# Substitutions in a nanobody against a Moranbacteria RNA-binding protein

The target was an RNA-binding protein from Candidatus Moranbacteria.

Target sequence: MRTLKELLPKKNHPRAEALDEKTVFHIAKRIIVEEYGVRGGENIIPVLYRDKKLFLSPRSSLWASEILLQRESLCKRINGTLGTEAVQEIKMSRQ

Starting nanobody, numbered sequentially along the chain: DVQLVESGGGLVQAGGSLRLSCAASGFIDGVLYEYWGRQAPGKGREWVSDILGDDGSTYYASSVKGRFTISRDNAKNTLYLQMNNLKPEDTALYYCVKVEGRGRDLATVWGQGTQVTVSS

Modelled complex:
Amino acid sequence: MRTLKELLPKKNHPRAEALDEKTVFHIAKRIIVEEYGVRGGENIIPVLYRDKKLFLSPRSSLWASEILLQRESLCKRINGTLGTEAVQEIKMSRQ
Amino acid sequence: DVQLVESGGGLVQAGGSLRLSCAASGFIDGVLYEYWGRQAPGKGREWVSDILGDDGSTYYASSVKGRFTISRDNAKNTLYLQMNNLKPEDTALYYCVKVEGRGRDLATVWGQGTQVTVSS
């Protein structure tokens, strides 16, 4: 089993096209709240961002289905707010 | 019933500083987040900075990070944007927004904006 340090991406100084996980999570949550209200923000939690993939954890299959339906729109809005193609794919993480 | 009034804009030379204020004319409860946006002439709206209502965490667009600081004075119900090392590309109408939760719905309040012009 690899150590936790080996599984985490190396910390580098930010570049113009690379955003830190904290900022991507915040904007994703903001877009989710804007689209689905406060309840959406409580039920769809960003949990990982790596390799331009954003992992969301829905709290129910209903919310999972909603994310799958709206994945392209969510990516566009998140990237539009960030001003760059920071998120190329939204993936589900249920566990 | 709540209004947001921005102030502090003006003409400033490159390298200069300005502090923007956004005063709320009324009590707002349940604020989820507040933010500054800006719009340059002939361009779309651009996100600048957010501050969360619950824990006060701050977030910045990469174009302003390290130069701008968002803050909030809860006693005065006023949001601030400290802008340092201003550049001509920061020229824009700056506006504040408050987003609050009302049960399951959101209520969004927009200010009209304050003009910032940065000369070379």

All structures and binding outcomes here are predictions, with no experimental measurements behind them.

## CDR1 and CDR2 around target H26 and R30

The first candidate, L32I/Y33N/D50L, was predicted to be highly unfavorable for binding compared with the starting nanobody, which remained the working design. Originally, binder L32 rested against target V38, while binder Y33 lay against target R30 and hydrogen-bonded to E34. Binder D50 formed a salt bridge with target R30 and both touched and hydrogen-bonded to H26. The variant could not be placed reliably. Leucine can make neither of the aspartate's polar interactions, but with three substitutions together the cause was uncertain.

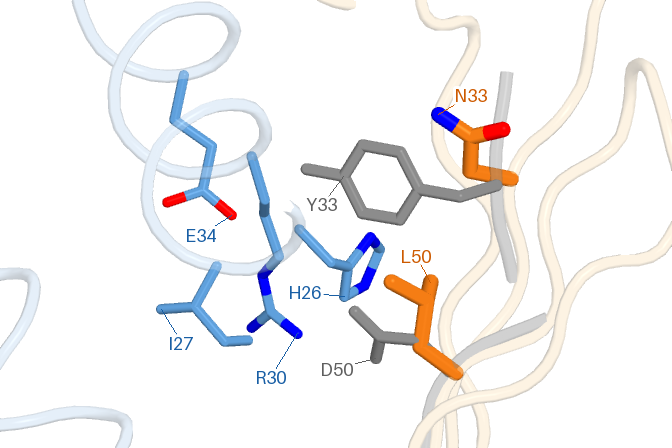
D50L and Y33N laid onto the working design's pose near target H26, I27, R30 and E34, with old side chains gray, new ones orange and target residues blue. These views use one predicted model apiece and draw its polar contacts as dashes; a bond that most other predictions lack is treated as absent in the text.

The Y33N/D50H/R104E substitutions sharply reduced predicted affinity for the target. Binder R104, in CDR3, had been close to the similarly charged target R39, so glutamate might have relieved some repulsion. However, the candidate also gave up the aromatic ring and the negative charge that met target R30. No dependable pose emerged, and any benefit from the charge reversal was impossible to see.

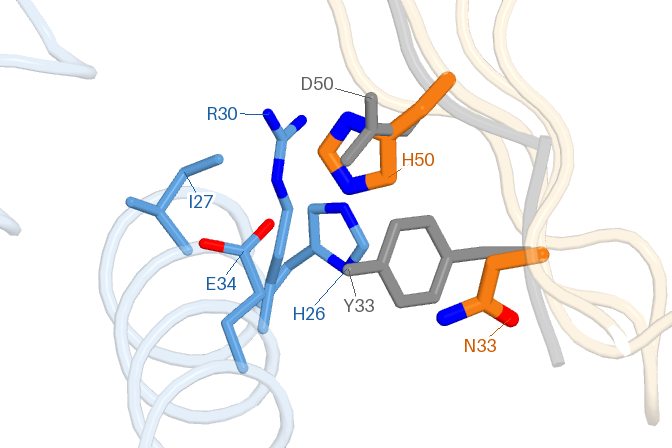
Y33N and D50H superimposed on the working design's pose, with target H26, I27, R30 and E34.

## The patch around target V33 and E34

The predicted outcome of L106I for engagement of the target was essentially no change. The binder's CDR3 leucine had touched target V33 and E34. Isoleucine kept only E34, while binder R104 gained a backbone-to-backbone hydrogen bond with target V38. A similar hydrophobic side chain seemed acceptable here, but the working design kept leucine.

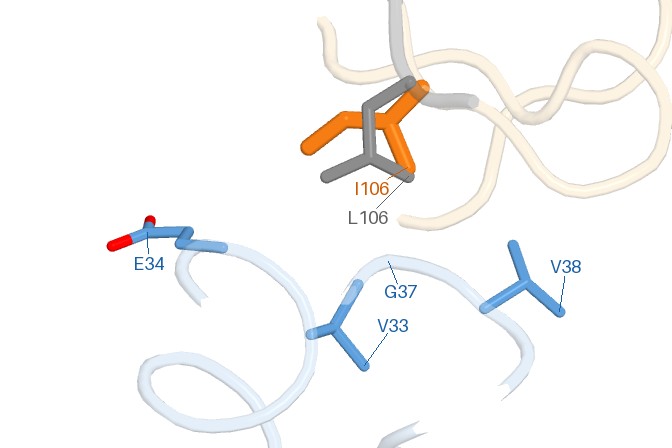
L106I beside target V33, E34, G37 and V38.

The Y33W variant was predicted to associate with the target more readily than the working design. Tryptophan lost the tyrosine's hydrogen bond to target E34, but it stayed against R30 and also reached target V33. Its larger ring system can cover an arginine side chain and a neighboring valine at once, which plausibly outweighed the lost bond. Y33W was carried forward.

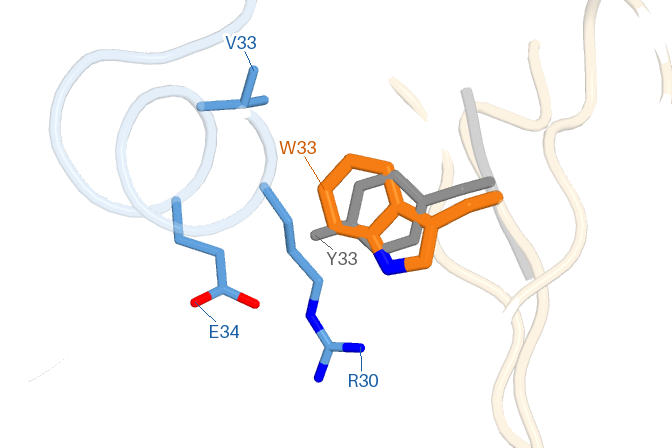
Y33W with target R30, V33 and E34.

## The helical face from target K22 to R30

Following L32Y/D50Y/T58S, the modelled complex showed severely impaired binding. Binder L32 and T58 had only grazed target V38 and K22, respectively, whereas D50 had engaged both H26 and R30. A bulky, neutral tyrosine in place of that aspartate was the likeliest problem, although the substitutions were not separated and there was no reliable pose to inspect.

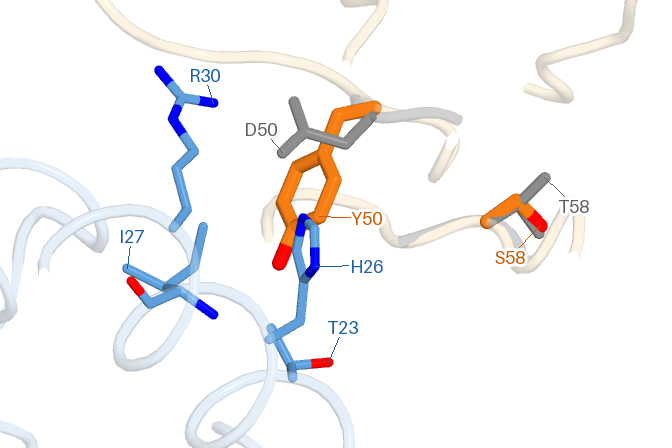
D50Y and T58S overlaid on the working design's pose near target T23, H26, I27 and R30.

The model indicated that Y35V/L52I/R104K left the interface about as strong as before, and the set was not adopted. Valine at binder position 35 kept only a trace of the tyrosine's contact with target R30, while isoleucine at 52 still sat against H26. Lysine at 104 brushed target G37, and the arginine's close approach to R39 was gone. Either each change mattered little or small gains and losses cancelled.

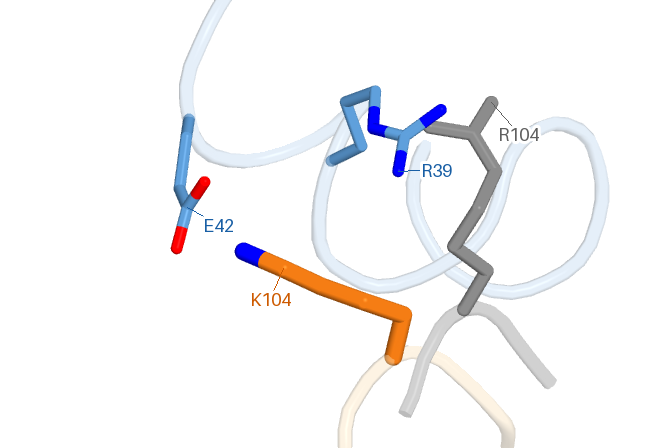
R104K with target R39 and E42.

On its own, D50T had a strongly unfavorable predicted effect on binding. The variant had no trustworthy placement on the target. Threonine is close to aspartate in size and can form hydrogen bonds, but it has no charge to pair with target R30. This isolated substitution suggested that the carboxylate serving both H26 and R30 was central to the interface, and that its removal could have been enough to account for the earlier losses.

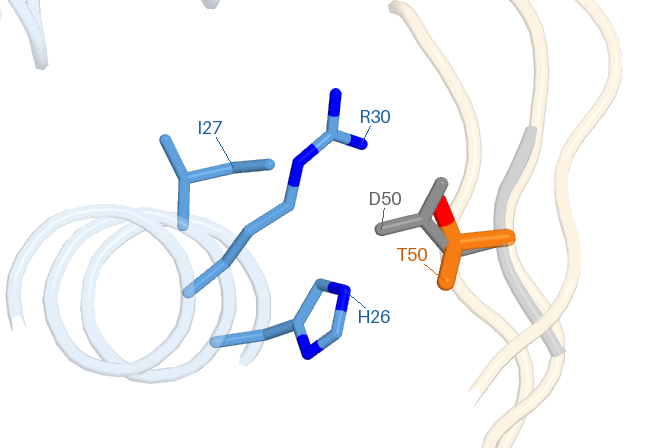
D50T laid onto the working design's pose beside target H26, I27 and R30.

The Y35D/D50S/Y59S/L106N substitutions greatly reduced computed affinity. Besides the D50 salt bridge, they removed the binder's Y35 ring from target R30, its Y59 ring from K22 and H26, and its L106 side chain from V33. No convincing pose remained. The polar replacements probably offered too little packing surface, though losing D50 alone might have sufficed.

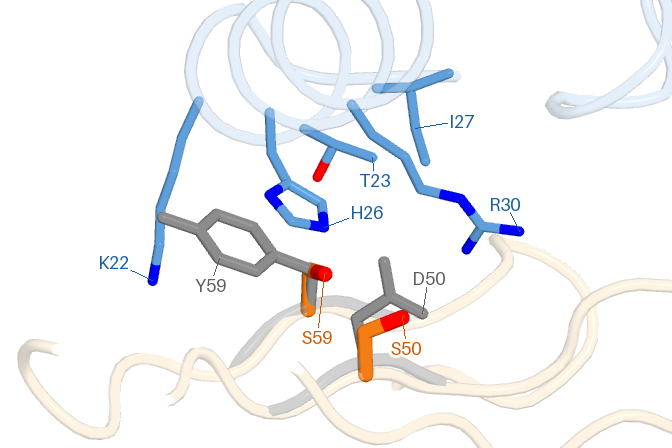
D50S and Y59S superimposed on the working design's pose, with target K22, T23, H26, I27 and R30.

## Packing by CDR1 and CDR2

For target engagement, the predicted outcome of W33S was a large loss. The binder's tryptophan had spanned target R30 and V33, and with serine the complex could not be modelled with confidence. Serine was presumably too small to replace that broad contact.

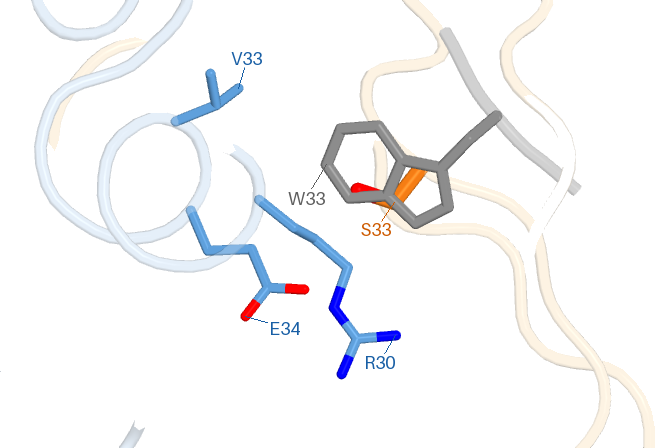
W33S near target R30, V33 and E34.

The L32V variant was expected to associate less readily than the working design. Binder L32 had made only glancing contact with target V38, and the shorter valine made no consistent contact at all. The leucine's reach apparently mattered, although so light a contact may not explain the whole loss.

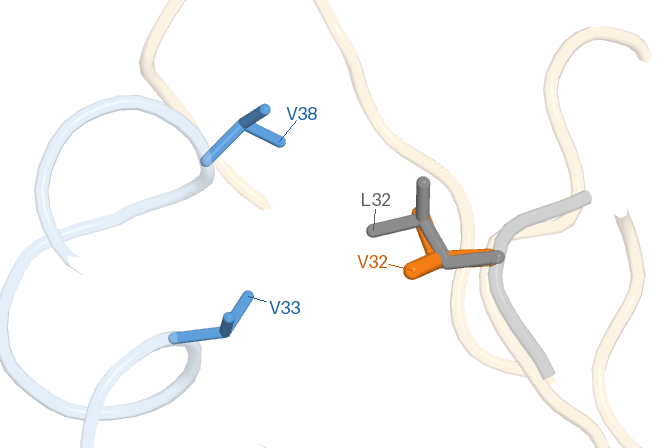
L32V with target V33 and V38.

Following Y59K, predicted binding was badly impaired. Binder Y59 had lain against target K22 and H26, while the lysine variant found no reliable pose. Replacing a flat ring with a flexible chain likely cost packing, and a positive charge near target K22 may have added repulsion.

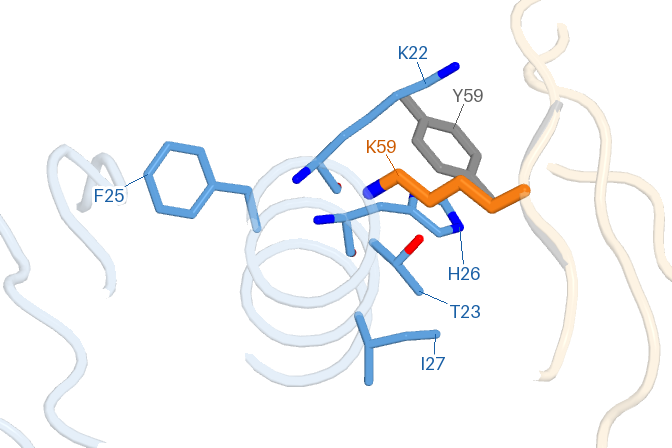
Y59K overlaid on the working design's pose near target K22, T23, F25, H26 and I27.

According to the model, W33Q greatly weakened the interface. The tryptophan's contacts with target R30 and V33 gave way to an uncertain placement. Glutamine is longer than serine yet also fared poorly, which suggested that binder position 33 needed an aromatic face such as tyrosine or tryptophan provided.

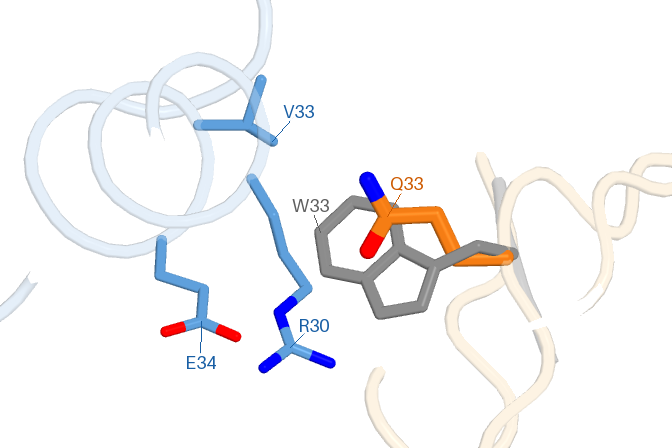
W33Q beside target R30, V33 and E34.

The predicted effect of D29S/L52T/D105G was favorable for binding, and all three substitutions entered the working design. Binder positions 29 and 105 had no persistent target contact before or after, and threonine at 52 touched target H26 more lightly than leucine had. The contacts therefore did not explain the gain. Removing two negative charges or altering loop flexibility might have contributed, but no single substitution could be credited.

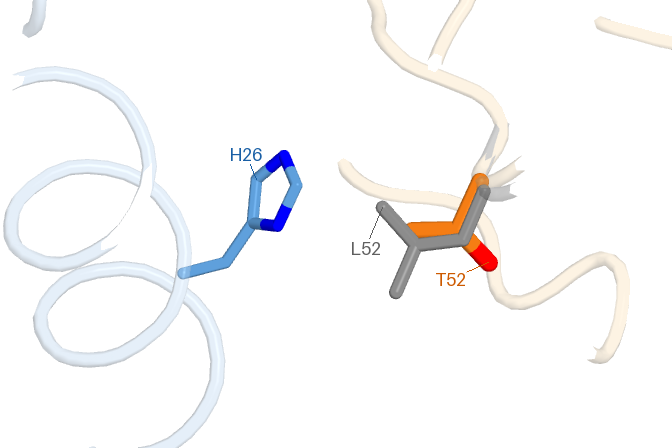
L52T next to target H26.

## CDR3 and the edge around target V38

The L32R/Y59F/R104K/L106F substitutions markedly reduced predicted affinity. Even so, arginine at binder position 32 pressed against target V38, where leucine had only skimmed V33 and V38. Phenylalanine at 59 preserved the tyrosine's contacts with target K22, T23 and H26, and phenylalanine at 106 extended the leucine's V33 contact to E34 and G37. Lysine at 104 no longer approached target R39 and held no lasting contact. These contacts offered no clear reason for the loss, a reminder that touching more of the target need not help.

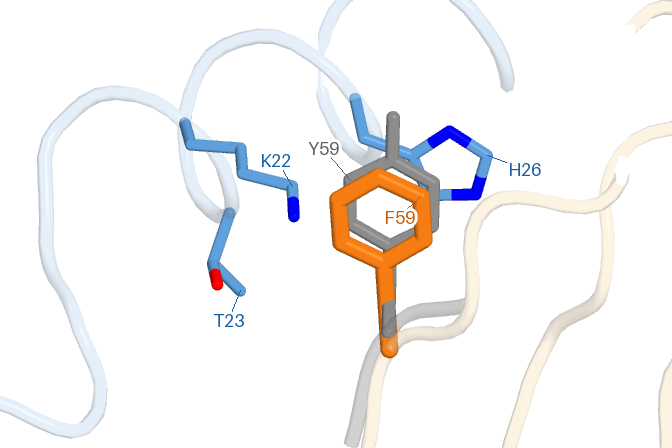
Y59F with target K22, T23 and H26.

The computed outcome of L106R for engagement of the target was a loss. Arginine traded the leucine's contact with target V33 for packing against E34 and a hydrogen bond to its backbone. Binder R104 also gained a backbone hydrogen bond with target V38. Isoleucine had likewise left V33 without a penalty, so that contact alone was an unlikely explanation. The position may instead have been poorly suited to a long, charged side chain.

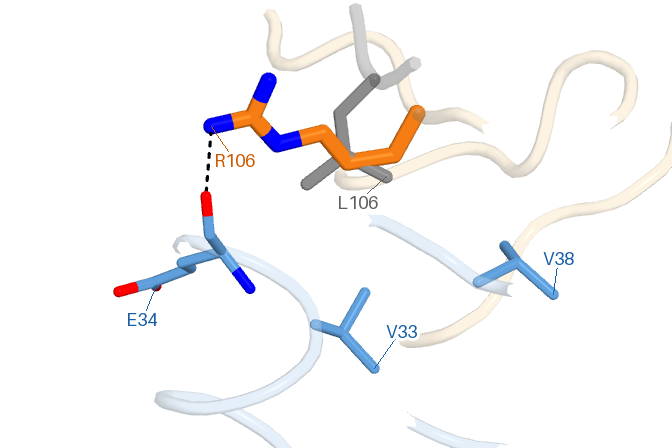
L106R near target V33, E34 and V38.

The G53S/G105D/T108Y variant was predicted to associate about as readily as the working design and was not kept. Binder positions 53 and 105 still made no steady contact. The new Y108 brushed target E34, and binder W33 gained packing against the same residue, without a net benefit. Restoring D105 carried no evident cost, though the accompanying substitutions could have masked one.

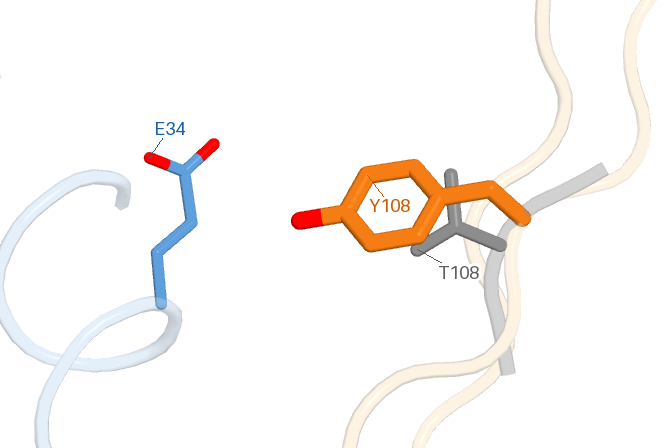
T108Y beside target E34.

Following G30N/E100Y/G101D/T108D, the modelled complex showed improved binding, and all four substitutions were carried forward. None of the original residues had held a stable target contact. Among the replacements only binder D101 did, settling against target V38, while W33 added contact with E34. A side chain at 101 may have filled space or steadied CDR3, but its contribution was not isolated.

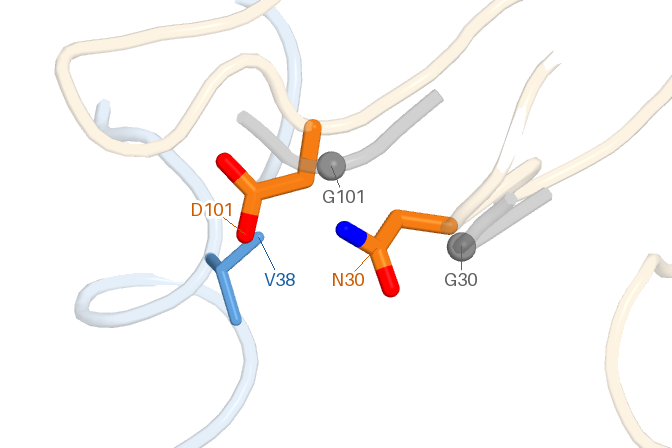
G101D and G30N with target V38.

## The whole interface

The best design overall carried D29S/G30N/Y33W/L52T/E100Y/G101D/D105G/T108D. It was predicted to bind far better than the starting nanobody, and its interface was modelled with confidence.

Final sequence: DVQLVESGGGLVQAGGSLRLSCAASGFISNVLWEYWGRQAPGKGREWVSDITGDDGSTYYASSVKGRFTISRDNAKNTLYLQMNNLKPEDTALYYCVKVYDRGRGLADVWGQGTQVTVSS

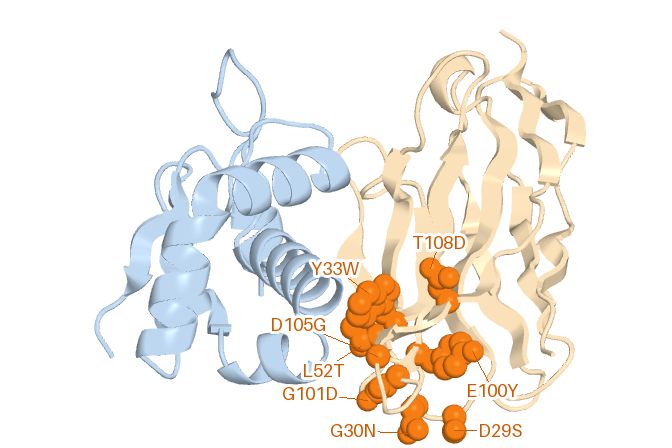
The final complex, with the target pale blue, the binder pale orange and side chains that differ from the start as orange spheres.

The predictions favored a binder that met the target's helical face with a negative charge flanked by aromatic rings. Binder D50 paired with target H26 and R30, and every candidate that replaced it fared far worse. Tryptophan was the best residue tried at binder position 33, finally covering target R30, V33 and E34, while binder Y59 covered K22 and H26. Binder Y35 also lay against R30 but appeared more tolerant of change. In the framework, W47 contacted target T23, I27 and T81, and K65 formed a salt bridge with target D20, though neither was varied.

Toward target V33 and V38, the predictions favored leucine at binder position 32 and leucine or isoleucine at 106, with D101 supported only as part of a group. They argued against removing the carboxylate at 50, replacing the ring at 33 with a smaller polar side chain, shortening L32 to valine, or placing a positive charge at 59 or 106.